# Reshaping a minibinder against pyridoxine 5'-phosphate synthase

The target is pyridoxine 5'-phosphate synthase, an enzyme of vitamin B6 biosynthesis, from a candidate division Zixibacteria bacterium.

Target sequence: MSHGDGDVALLSVNLDGVAALREVRKLKEPDPAQATVLAELAGAEGIVIQLRRDRKYVRDRDLYILREVVKSKLTIEIPPTDDLIERVIEVKPSMVTFVADHADSDAPVSGIDFNSAPVDFSSIAVRFKGVGVGVCFMVEPDANAVKGATRAGADAVLLSCSAFSEAQTLEEAQRELDRIDSSAQAAAKAGLAVYAGRGIDYRNIPALNELNLIDEFFIGNAIISRAILCGFEQAVKDMLALLQTTGK

Starting binder sequence: SRRERIARAFPRFQRLARIPLNAIRSSIENGPGDPERLAEIVERQLEWAGRPARHFVRQVRRA

Structure prediction before any mutation:
């Protein structure tokens, strides 16, 4: 599965869990802006947050604060609804990532299904690119989904690793890893930046990194969970160390 | 060798760097007329664009 010696992958840190914890008690802490500073000092190359339709965790104000604080790359994940699209165009992050519309569910987000979504993604992508915002689609690891993202005008795909992370047997895990490998190859061949996210943690990232096809990992819950025990900056440094060691 | 490190690192650099460079072009062509607002947007995009470039340089320099 390895494609030879490779370049070290980059890391974006997803701060949704920081906002979620703040919103449990509706307090000021923990502060996503403070976490941003620590993540970037530790060496993270980007920051990710999701703005949900229900604004349950990340709120509109967070987008504007983070736009001012982030020095690396700010990515905002949204479902493709008109109000969220208009908000993100106003904020002008580095990139927008589209995820499937999950309404008010707390279930993990899923990838865009280009065959069933009644959304003109090409038109939306033109709008974002026209105002200097890069376009990414989260997709399940499937070559047809990558083709759909390409036709929609994507600059990047975010391959969902949920099925890989949730696999119950070694055989299932290997099948899901093979799907990620094939999808990443297709995306790279199409000239897309190749991202991976969802369910990635300190235990399972070596297998993904050894594919040597993922340009950037998007990781949230695992880092935040570890940070509760060892501190946020250290948790980010620990993940970066894994990318540097196993990416060879 | 340095040439081999460049060959390994350059495709990722191309995929990553093209995005912020295209974003800068779009902002200059279509962005706000107010020079201060445009400058703020492009400065952020330049900071972003610098990340894949610095990453590439680090990879080429590794022994």
């Amino acid at each position: 599965m390895s494609h030879g010696d490779g370049d070290v992958a980059l890391l974006s840190v997803n701060l949704d869990g920081v906002a979620a914890l703040r919103e449990v008690r509706k307090l000021k802490e923990p502060d996503p802006a403070q976490a941003t500073v620590l993540a970037e000092l530790a060496g993270a190359e980007g920051i990710v947050i999701q703005l949900r339709r229900d604004r349950k965790y990340v709120r509109d104000r967070d987008l504007y604060i983070l736009r001012e604080v982030v020095k690396s790359k700010l990515t905002i994940e949204i479902p493709p609804t008109d109000d969220l699209i208009e908000r993100v165009i106003e904020v002008k992050p580095s990139m927008v990532t589209f995820v499937a519309d999950h309404a008010d569910s707390d279930a993990p987000v899923s990838g865009i299904d280009f065959n069933s979504a009644p959304v003109d993604f090409s038109s939306i992508a033109v709008r974002f690119k026209g105002v200097g915002v890069g376009v990414c689609f989260m997709v399940e690891p499937d070559a047809n989904a990558v083709k759909g993202a390409t036709r929609a005008g994507a600059d990047a795909v975010l391959l969902s690793c949920s099925a890989f992370s949730e696999a119950q047997t070694l055989e299932e895990a290997q099948r899901e890893l093979d799907r990620i490998d094939s999808s990443a190859q297709a995306a790279a061949k199409a000239g897309l930046a190749v991202y991976a996210g969802r369910g990635i943690d300190y235990r399972n990232i070596p297998a993904l990194n050894e594919l040597n096809l993922i340009d950037e990992f998007f990781i949230g819950n695992a880092i935040i969970s570890r940070a509760i025990l060892c501190g946020f900056e250290q948790a980010v440094k620990d993940m970066l160390a894994l990318l540097q060691t196993t990416g060879k | 060798s340095r040439r081999e490190r460049i060959a390994r690192a350059f495709p990722r650099f191309q995929r990553l760097a093209r995005i912020p460079l295209n974003a800068i072009r779009s902002s200059i062509e279509n962005g706000p007329g107010d020079p201060e607002r445009l400058a703020e947007i492009v400065e952020r995009q330049l900071e972003w664009a610098g990340r894949p470039a610095r990453h590439f340089v680090r990879q080429v320099r590794r022994a």

The binder has 63 residues and meets the target with two helices. The site includes a loop near the target's N terminus (Asp5, Asp7 and Val8), the strand residues Leu10, Met95 and Ala193, and the stretch from Lys129 to Gly132. It also offers the acidic side chains of Glu45, Asp155 and Asp215.

All structures and binding changes here come from a computational model of the interface, not from measurement. Each mutant is compared with the parent sequence, meaning the best design so far.

## Gln59Val

Gln59, in the binder's second helix, rests against the target's Asp7 and Val8. The Gln59Val mutant is predicted to bind far less avidly than the parent sequence, which is kept.

No reliable pose emerges, so there are no new contacts to inspect. Valine cannot hydrogen bond through its side chain, and its branched beta carbon is a poor fit for helices. Either could matter beside this polar loop.

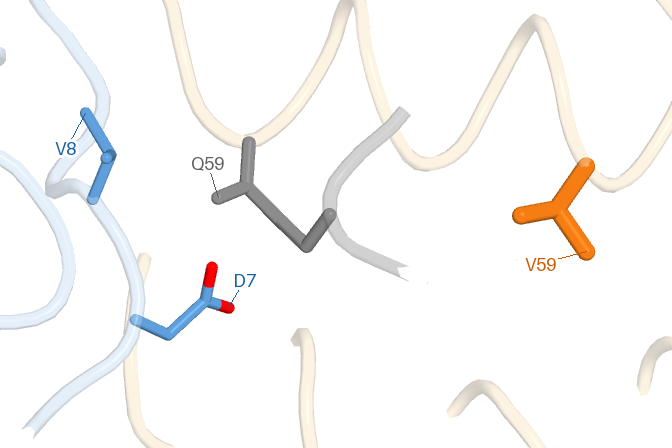
Gln59Val laid onto the parent's pose, with the old side chain in gray, the new one in orange and the target's Asp7 and Val8 in blue. Only one of the repeated predictions is pictured each time, with dashes for its possible hydrogen bonds; the text counts only contacts that most of the models share.

## His55Tyr

One turn earlier, the binder's His55 hydrogen bonds to the target's Asp7 and the backbone of Val8, and lies against Val8 and Leu10. With tyrosine here, the prediction is a worse binder, and the replacement is dropped.

Tyr55 retains only the hydrogen bond to Asp7. The binder's Arg12 also loses its bonds to the target backbone at Asp7 and Val8, while gaining one at Asn212. The longer ring probably cannot sit where histidine does, and so unsettles the shared hold on this loop.

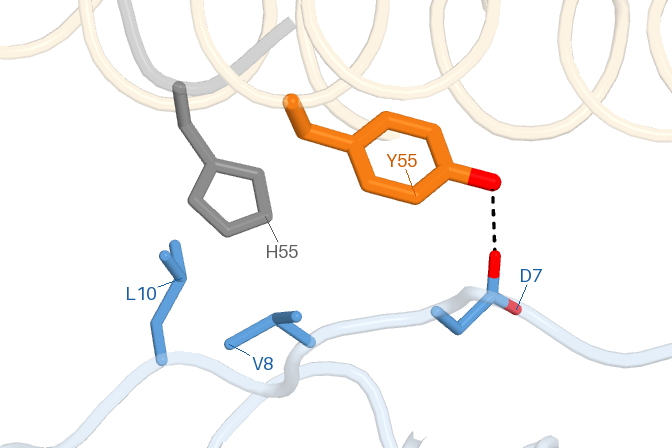
His55Tyr beside the target's Asp7, Val8 and Leu10.

## Arg37Ala

Arg37, in the binder's second helix, has no lasting contact with the target. When assessed computationally, the Arg37Ala mutant underperforms the parent sequence, so arginine stays.

Ala37 makes no stable contact either, and the interface does not explain the result. A residue that seems idle is not necessarily free to change.

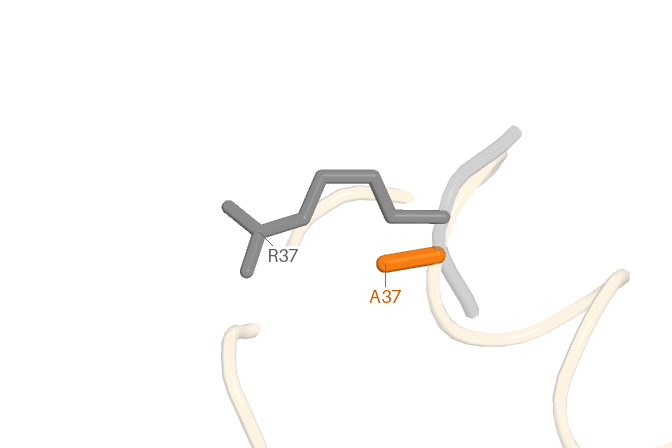
Arg37Ala, with the old binder laid onto the new pose and no target residue near enough to draw.

## Ile19Val

Ile19, in the binder's first helix, sits against the target's Met95 and Asp155. Following Ile19Val, the target is expected to be bound less well, and isoleucine is retained.

Val19 touches the same residues, but the binder's Arg12 loses its bond to the target's Val8 backbone, and Arg15 comes off the target's Ala193. Valine is one carbon smaller and may fill the space less snugly, even with the same neighbors.

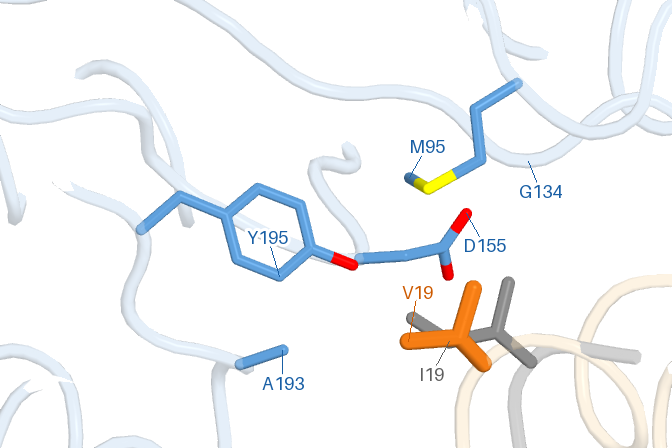
Ile19Val among the target's Met95, Gly134, Asp155, Ala193 and Tyr195.

## Arg12Asn

Arg12, in the binder's first helix, forms a salt bridge with the target's Asp215 and lies against both it and Asp7. It also hydrogen bonds to the target backbone at Asp7, Val8 and Ile214. In the model, Arg12Asn seems to hurt binding badly, and it is not carried forward.

Asn12 manages only a hydrogen bond to Asp7, and the pose shifts. The binder's Ile19 leaves the target's Met95, and His55 loses its bond to the target's Val8 backbone. A short, neutral amide apparently cannot link the N-terminal loop to Asp215 as the long, charged arginine does.

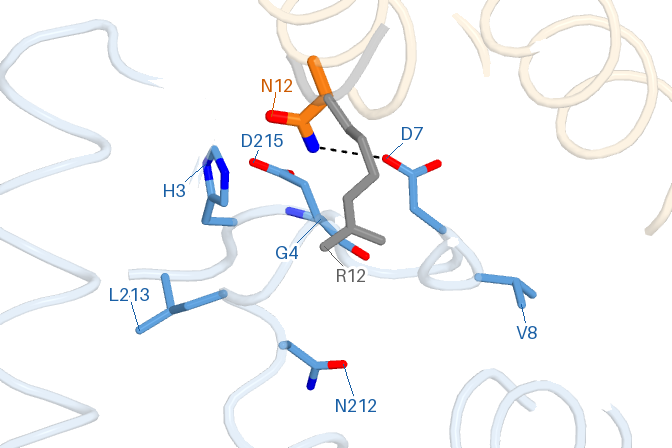
Arg12Asn with nearby target residues including Asp7, Val8, Asn212 and Asp215.

## Leu16Asp

A turn further along, the binder's Leu16 nestles against the target's Leu10 and Asp215. The Leu16Asp mutant is predicted to lose a great deal of affinity, so the parent sequence stands.

Asp16 gives up the contact with Leu10 and brings a negative charge close to Asp215. The binder's Arg12 also rearranges, losing its bonds to the target backbone at Asp7 and Ile214. The likely cost is twofold: hydrophobic packing disappears and like charges repel.

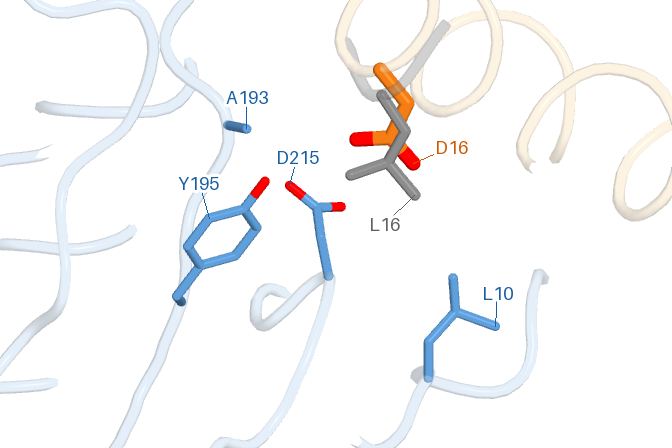
Leu16Asp near the target's Leu10, Ala193, Tyr195 and Asp215.

## Arg58Leu

Arg58, in the binder's second helix, makes a salt bridge with the target's Glu45. The leucine mutant is likely, by the model's estimate, to bind much less avidly than the parent sequence, and it is set aside.

The model cannot place this mutant with confidence. Leucine suits a helix but has no charge to offer a glutamate, which suggests that the salt bridge helps fix this end of the binder in place.

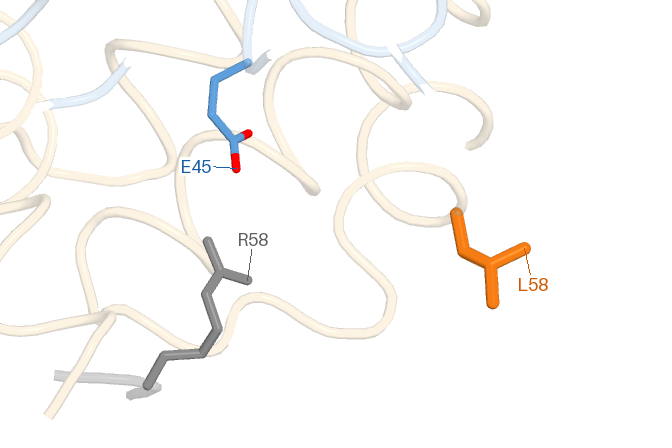
Arg58Leu laid onto the parent's pose, next to the target's Glu45.

## Arg12Leu

This replacement returns to the binder's Arg12, which bridges the target's Asp7 loop and Asp215. The computed result is a far worse binder, and arginine remains.

No dependable pose is found. Leucine can neither pair with an aspartate nor donate side-chain hydrogen bonds to backbone carbonyls. Taken with the asparagine result, this implies that neither polarity alone nor hydrophobic bulk alone is enough here.

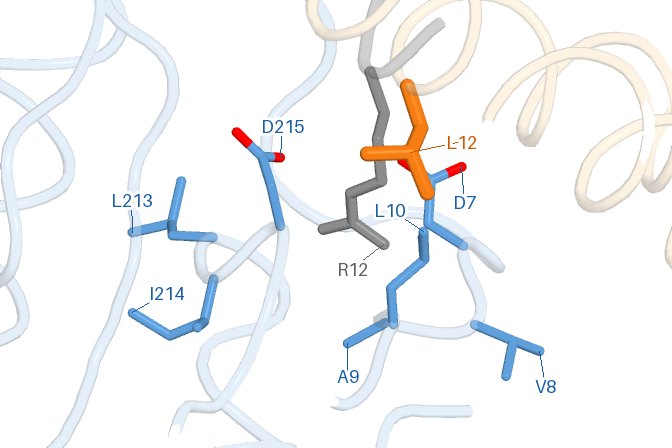
Arg12Leu amid the target's Asp7 to Leu10 and Leu213 to Asp215.

## Arg15Tyr

Arg15, in the binder's first helix, lies along the target's Gly191, Leu192 and Ala193 and forms its own salt bridge with Asp215. On computational assessment, Arg15Tyr falls far short of the parent sequence and is discarded.

The mutant's placement is too uncertain to read contacts from. Arginine combines a flexible stem that can follow a surface with a positive tip. A rigid, neutral tyrosine ring presumably cannot do both jobs.

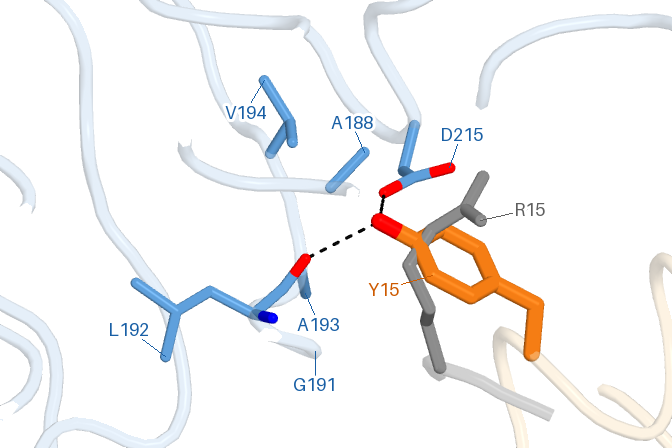
Arg15Tyr near the target's Ala188, Gly191 to Val194, and Asp215.

## Pro52Leu

Pro52 lies within the binder's second helix and has no steady partner on the target. After Pro52Leu, the target is predicted to be bound better, and this mutant becomes the parent sequence.

Leu52 only grazes the target's Leu10. A few contacts elsewhere are lost, including that of the binder's Arg51 with the target's Glu45, and the binder's Arg37 moves near the like-charged target Lys92. These changes hardly explain a gain. Proline lacks the amide hydrogen needed for helical hydrogen bonding, so removing it may steady the helix that carries Trp48, His55 and Arg58.

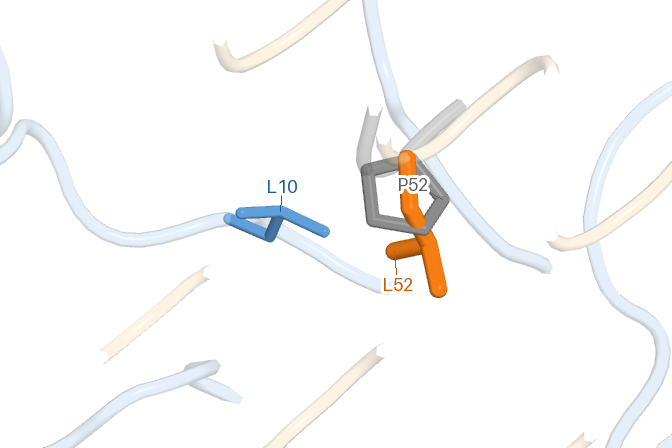
Pro52Leu beside the target's Leu10.

## Ser26Ala/Gln59Ser

In the current parent sequence, Ser26 of the first helix touches the target's Lys129, while Gln59 rests on the target's Asp7 and Val8. Together, Ser26Ala/Gln59Ser seem to help predicted binding, and both are carried forward.

Ala26 stays against Lys129, and Ser59 now hydrogen bonds to Asp7. The binder's Arg15 gains contact with the target's Leu192, and Arg51 bonds to the target's Ser72 backbone. Alanine favors helices, and serine offers a hydroxyl that valine at position 59 lacked. Either may contribute, but neither replacement is tested alone.

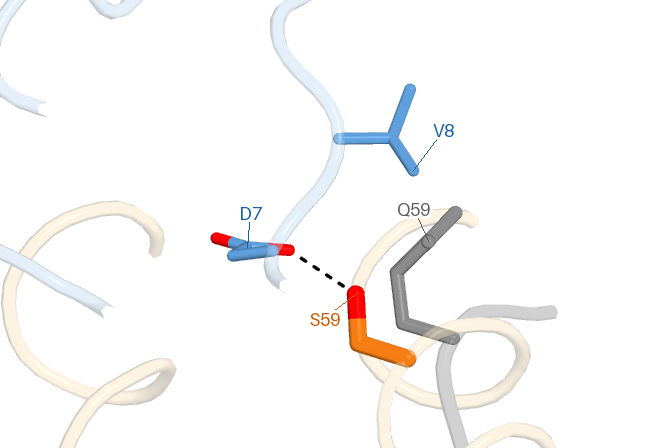
The Gln59Ser replacement with the target's Asp7 and Val8.

## Arg12Lys

The binder's Arg12 now forms salt bridges with both Asp7 and Asp215 of the target, touches Ala9, and bonds to the backbone of Asp7 and Ile214. The Arg12Lys mutant is expected to lose affinity, so the parent sequence is unchanged.

Lys12 keeps the salt bridge to Asp7 and bonds to the Val8 backbone, but merely touches Asp215. The binder's Leu16 also slips off the target's Leu10. The predicted loss is milder than with asparagine or leucine, suggesting that a long, positive side chain does part of the work. Arginine's broad guanidinium group seems necessary to engage both aspartates.

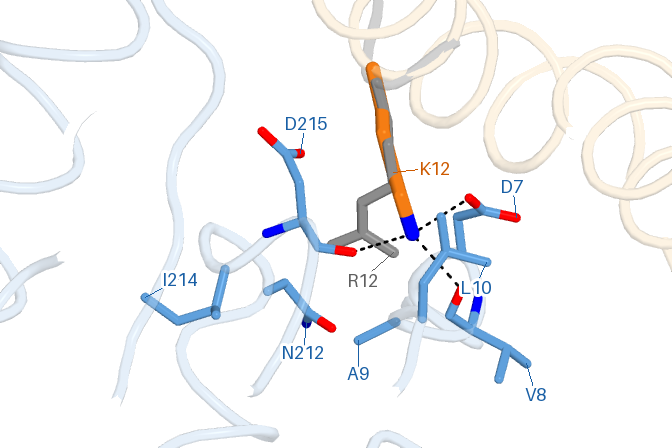
Arg12Lys with target residues including Asp7, Val8, Ile214 and Asp215.

## Ala23Val

Ala23, in the binder's first helix, faces and touches the target's Gly132. The Ala23Val mutant is predicted to bind more avidly, and it takes over as the parent sequence.

Val23 still sits on Gly132. The binder's Ile41 now reaches that glycine too, and Asn30 meets the target's Val126. Glycine leaves its backbone exposed, so a somewhat larger nonpolar side chain plausibly covers it better and helps both helices settle there.

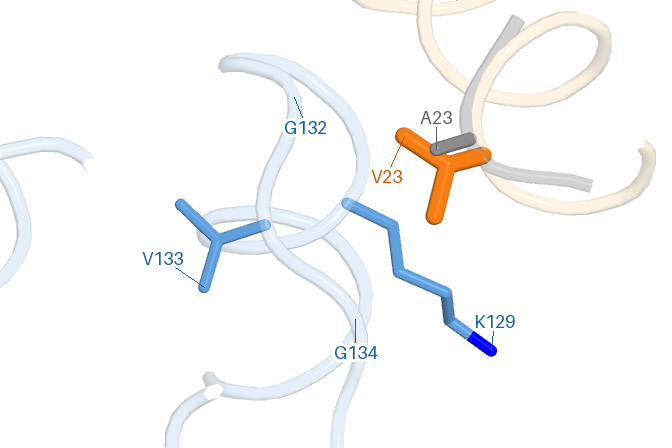
Ala23Val facing the target's Lys129, Gly132, Val133 and Gly134.

## Arg5Ala/Val23Leu

Arg5, early in the binder's first helix, only brushes the target's Ser2, Gly4 and Asp5, while Val23 covers the target's Gly132. For Arg5Ala/Val23Leu, the model finds essentially no change in binding, and neither replacement is adopted.

Ala5 has no persistent contact. Leu23 spreads across the target's Lys129, Gly132, Val133 and Gly134, but the binder's Ile41 loses Gly132, and Ser27 loses its bond to the target's Lys129 backbone. Leucine may gain contact at its neighbors' expense, although its effect cannot be separated from that of Arg5Ala.

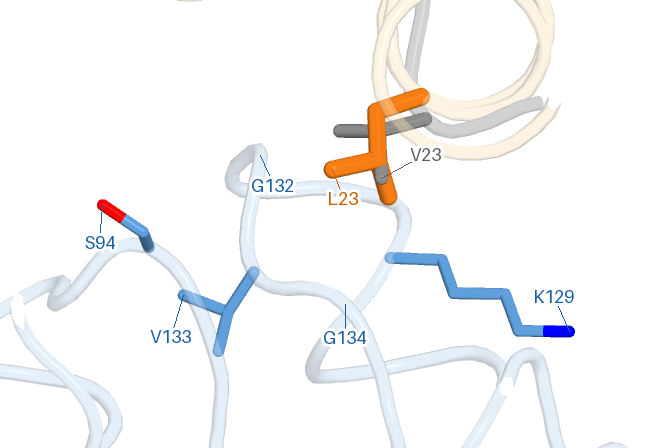
The Val23Leu replacement with the target's Ser94, Lys129 and Gly132 to Gly134.

## Arg15Glu

The binder's Arg15 now lies against the target's Ala188 and Leu192 and retains its salt bridge with Asp215. Assessed in the model, Arg15Glu performs far worse than the parent sequence and is not kept.

Glu15 makes only glancing contact with Asp215, and the binder's His55 loses a hydrogen bond to the target's Glu45. Reversing the charge removes the salt bridge and probably adds repulsion. As with tyrosine, the result points to a need for positive charge here.

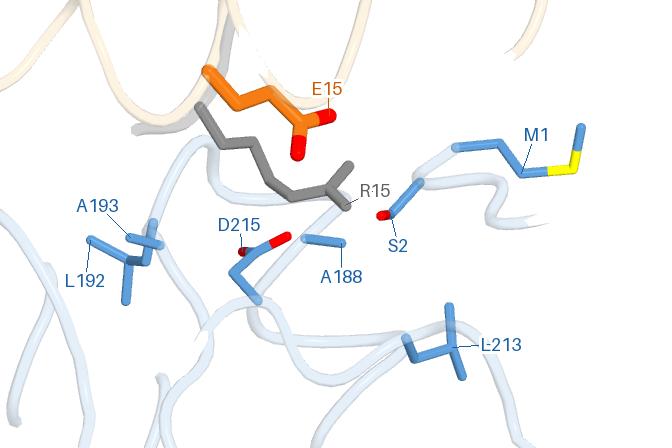
Arg15Glu with target residues including Ala188, Leu192, Ala193 and Asp215.

## The resulting design

The best design overall carries Ala23Val/Ser26Ala/Pro52Leu/Gln59Ser. It is predicted to bind far better than the starting sequence, and its modelled interface is confident.

Final binder sequence: SRRERIARAFPRFQRLARIPLNVIRASIENGPGDPERLAEIVERQLEWAGRLARHFVRSVRRA

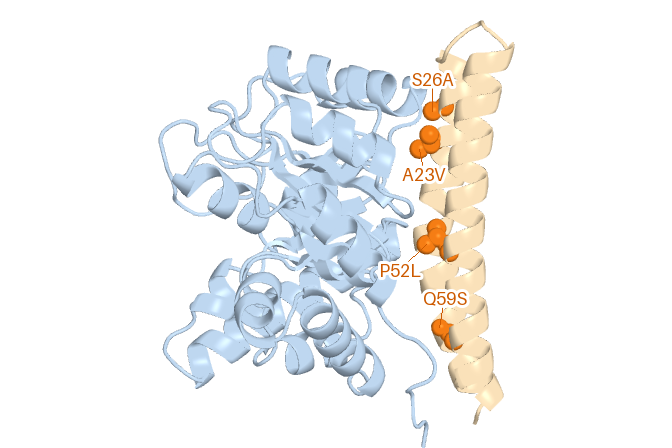
The final complex, with the target in pale blue, the binder in pale orange and the side chains that differ from the start as orange spheres.

## What this target wants from a binder

The predictions favor arginines facing the target's acidic residues: binder Arg12 between Asp7 and Asp215, Arg15 at Asp215, and Arg58 at Glu45. Even lysine falls short at position 12.

They also favor well-fitted nonpolar side chains, with binder Leu16 on the target's Leu10, Ile19 on Met95 and Val23 on Gly132. The binder's Trp48 lies on the target's Lys73, Ser94 and Met95, though its importance is untested.

Along the target's N-terminal loop, the model prefers histidine to tyrosine at binder position 55. It accepts a small hydrogen-bonding serine at 59, whose benefit is seen only together with Ala26.

The predictions argue against negative charge near the target's Asp215, and against shrinking binder residue 19 or placing valine at 59. They also disfavor proline at 52, inside the second helix, and alanine in place of Arg37, for reasons the contacts do not reveal.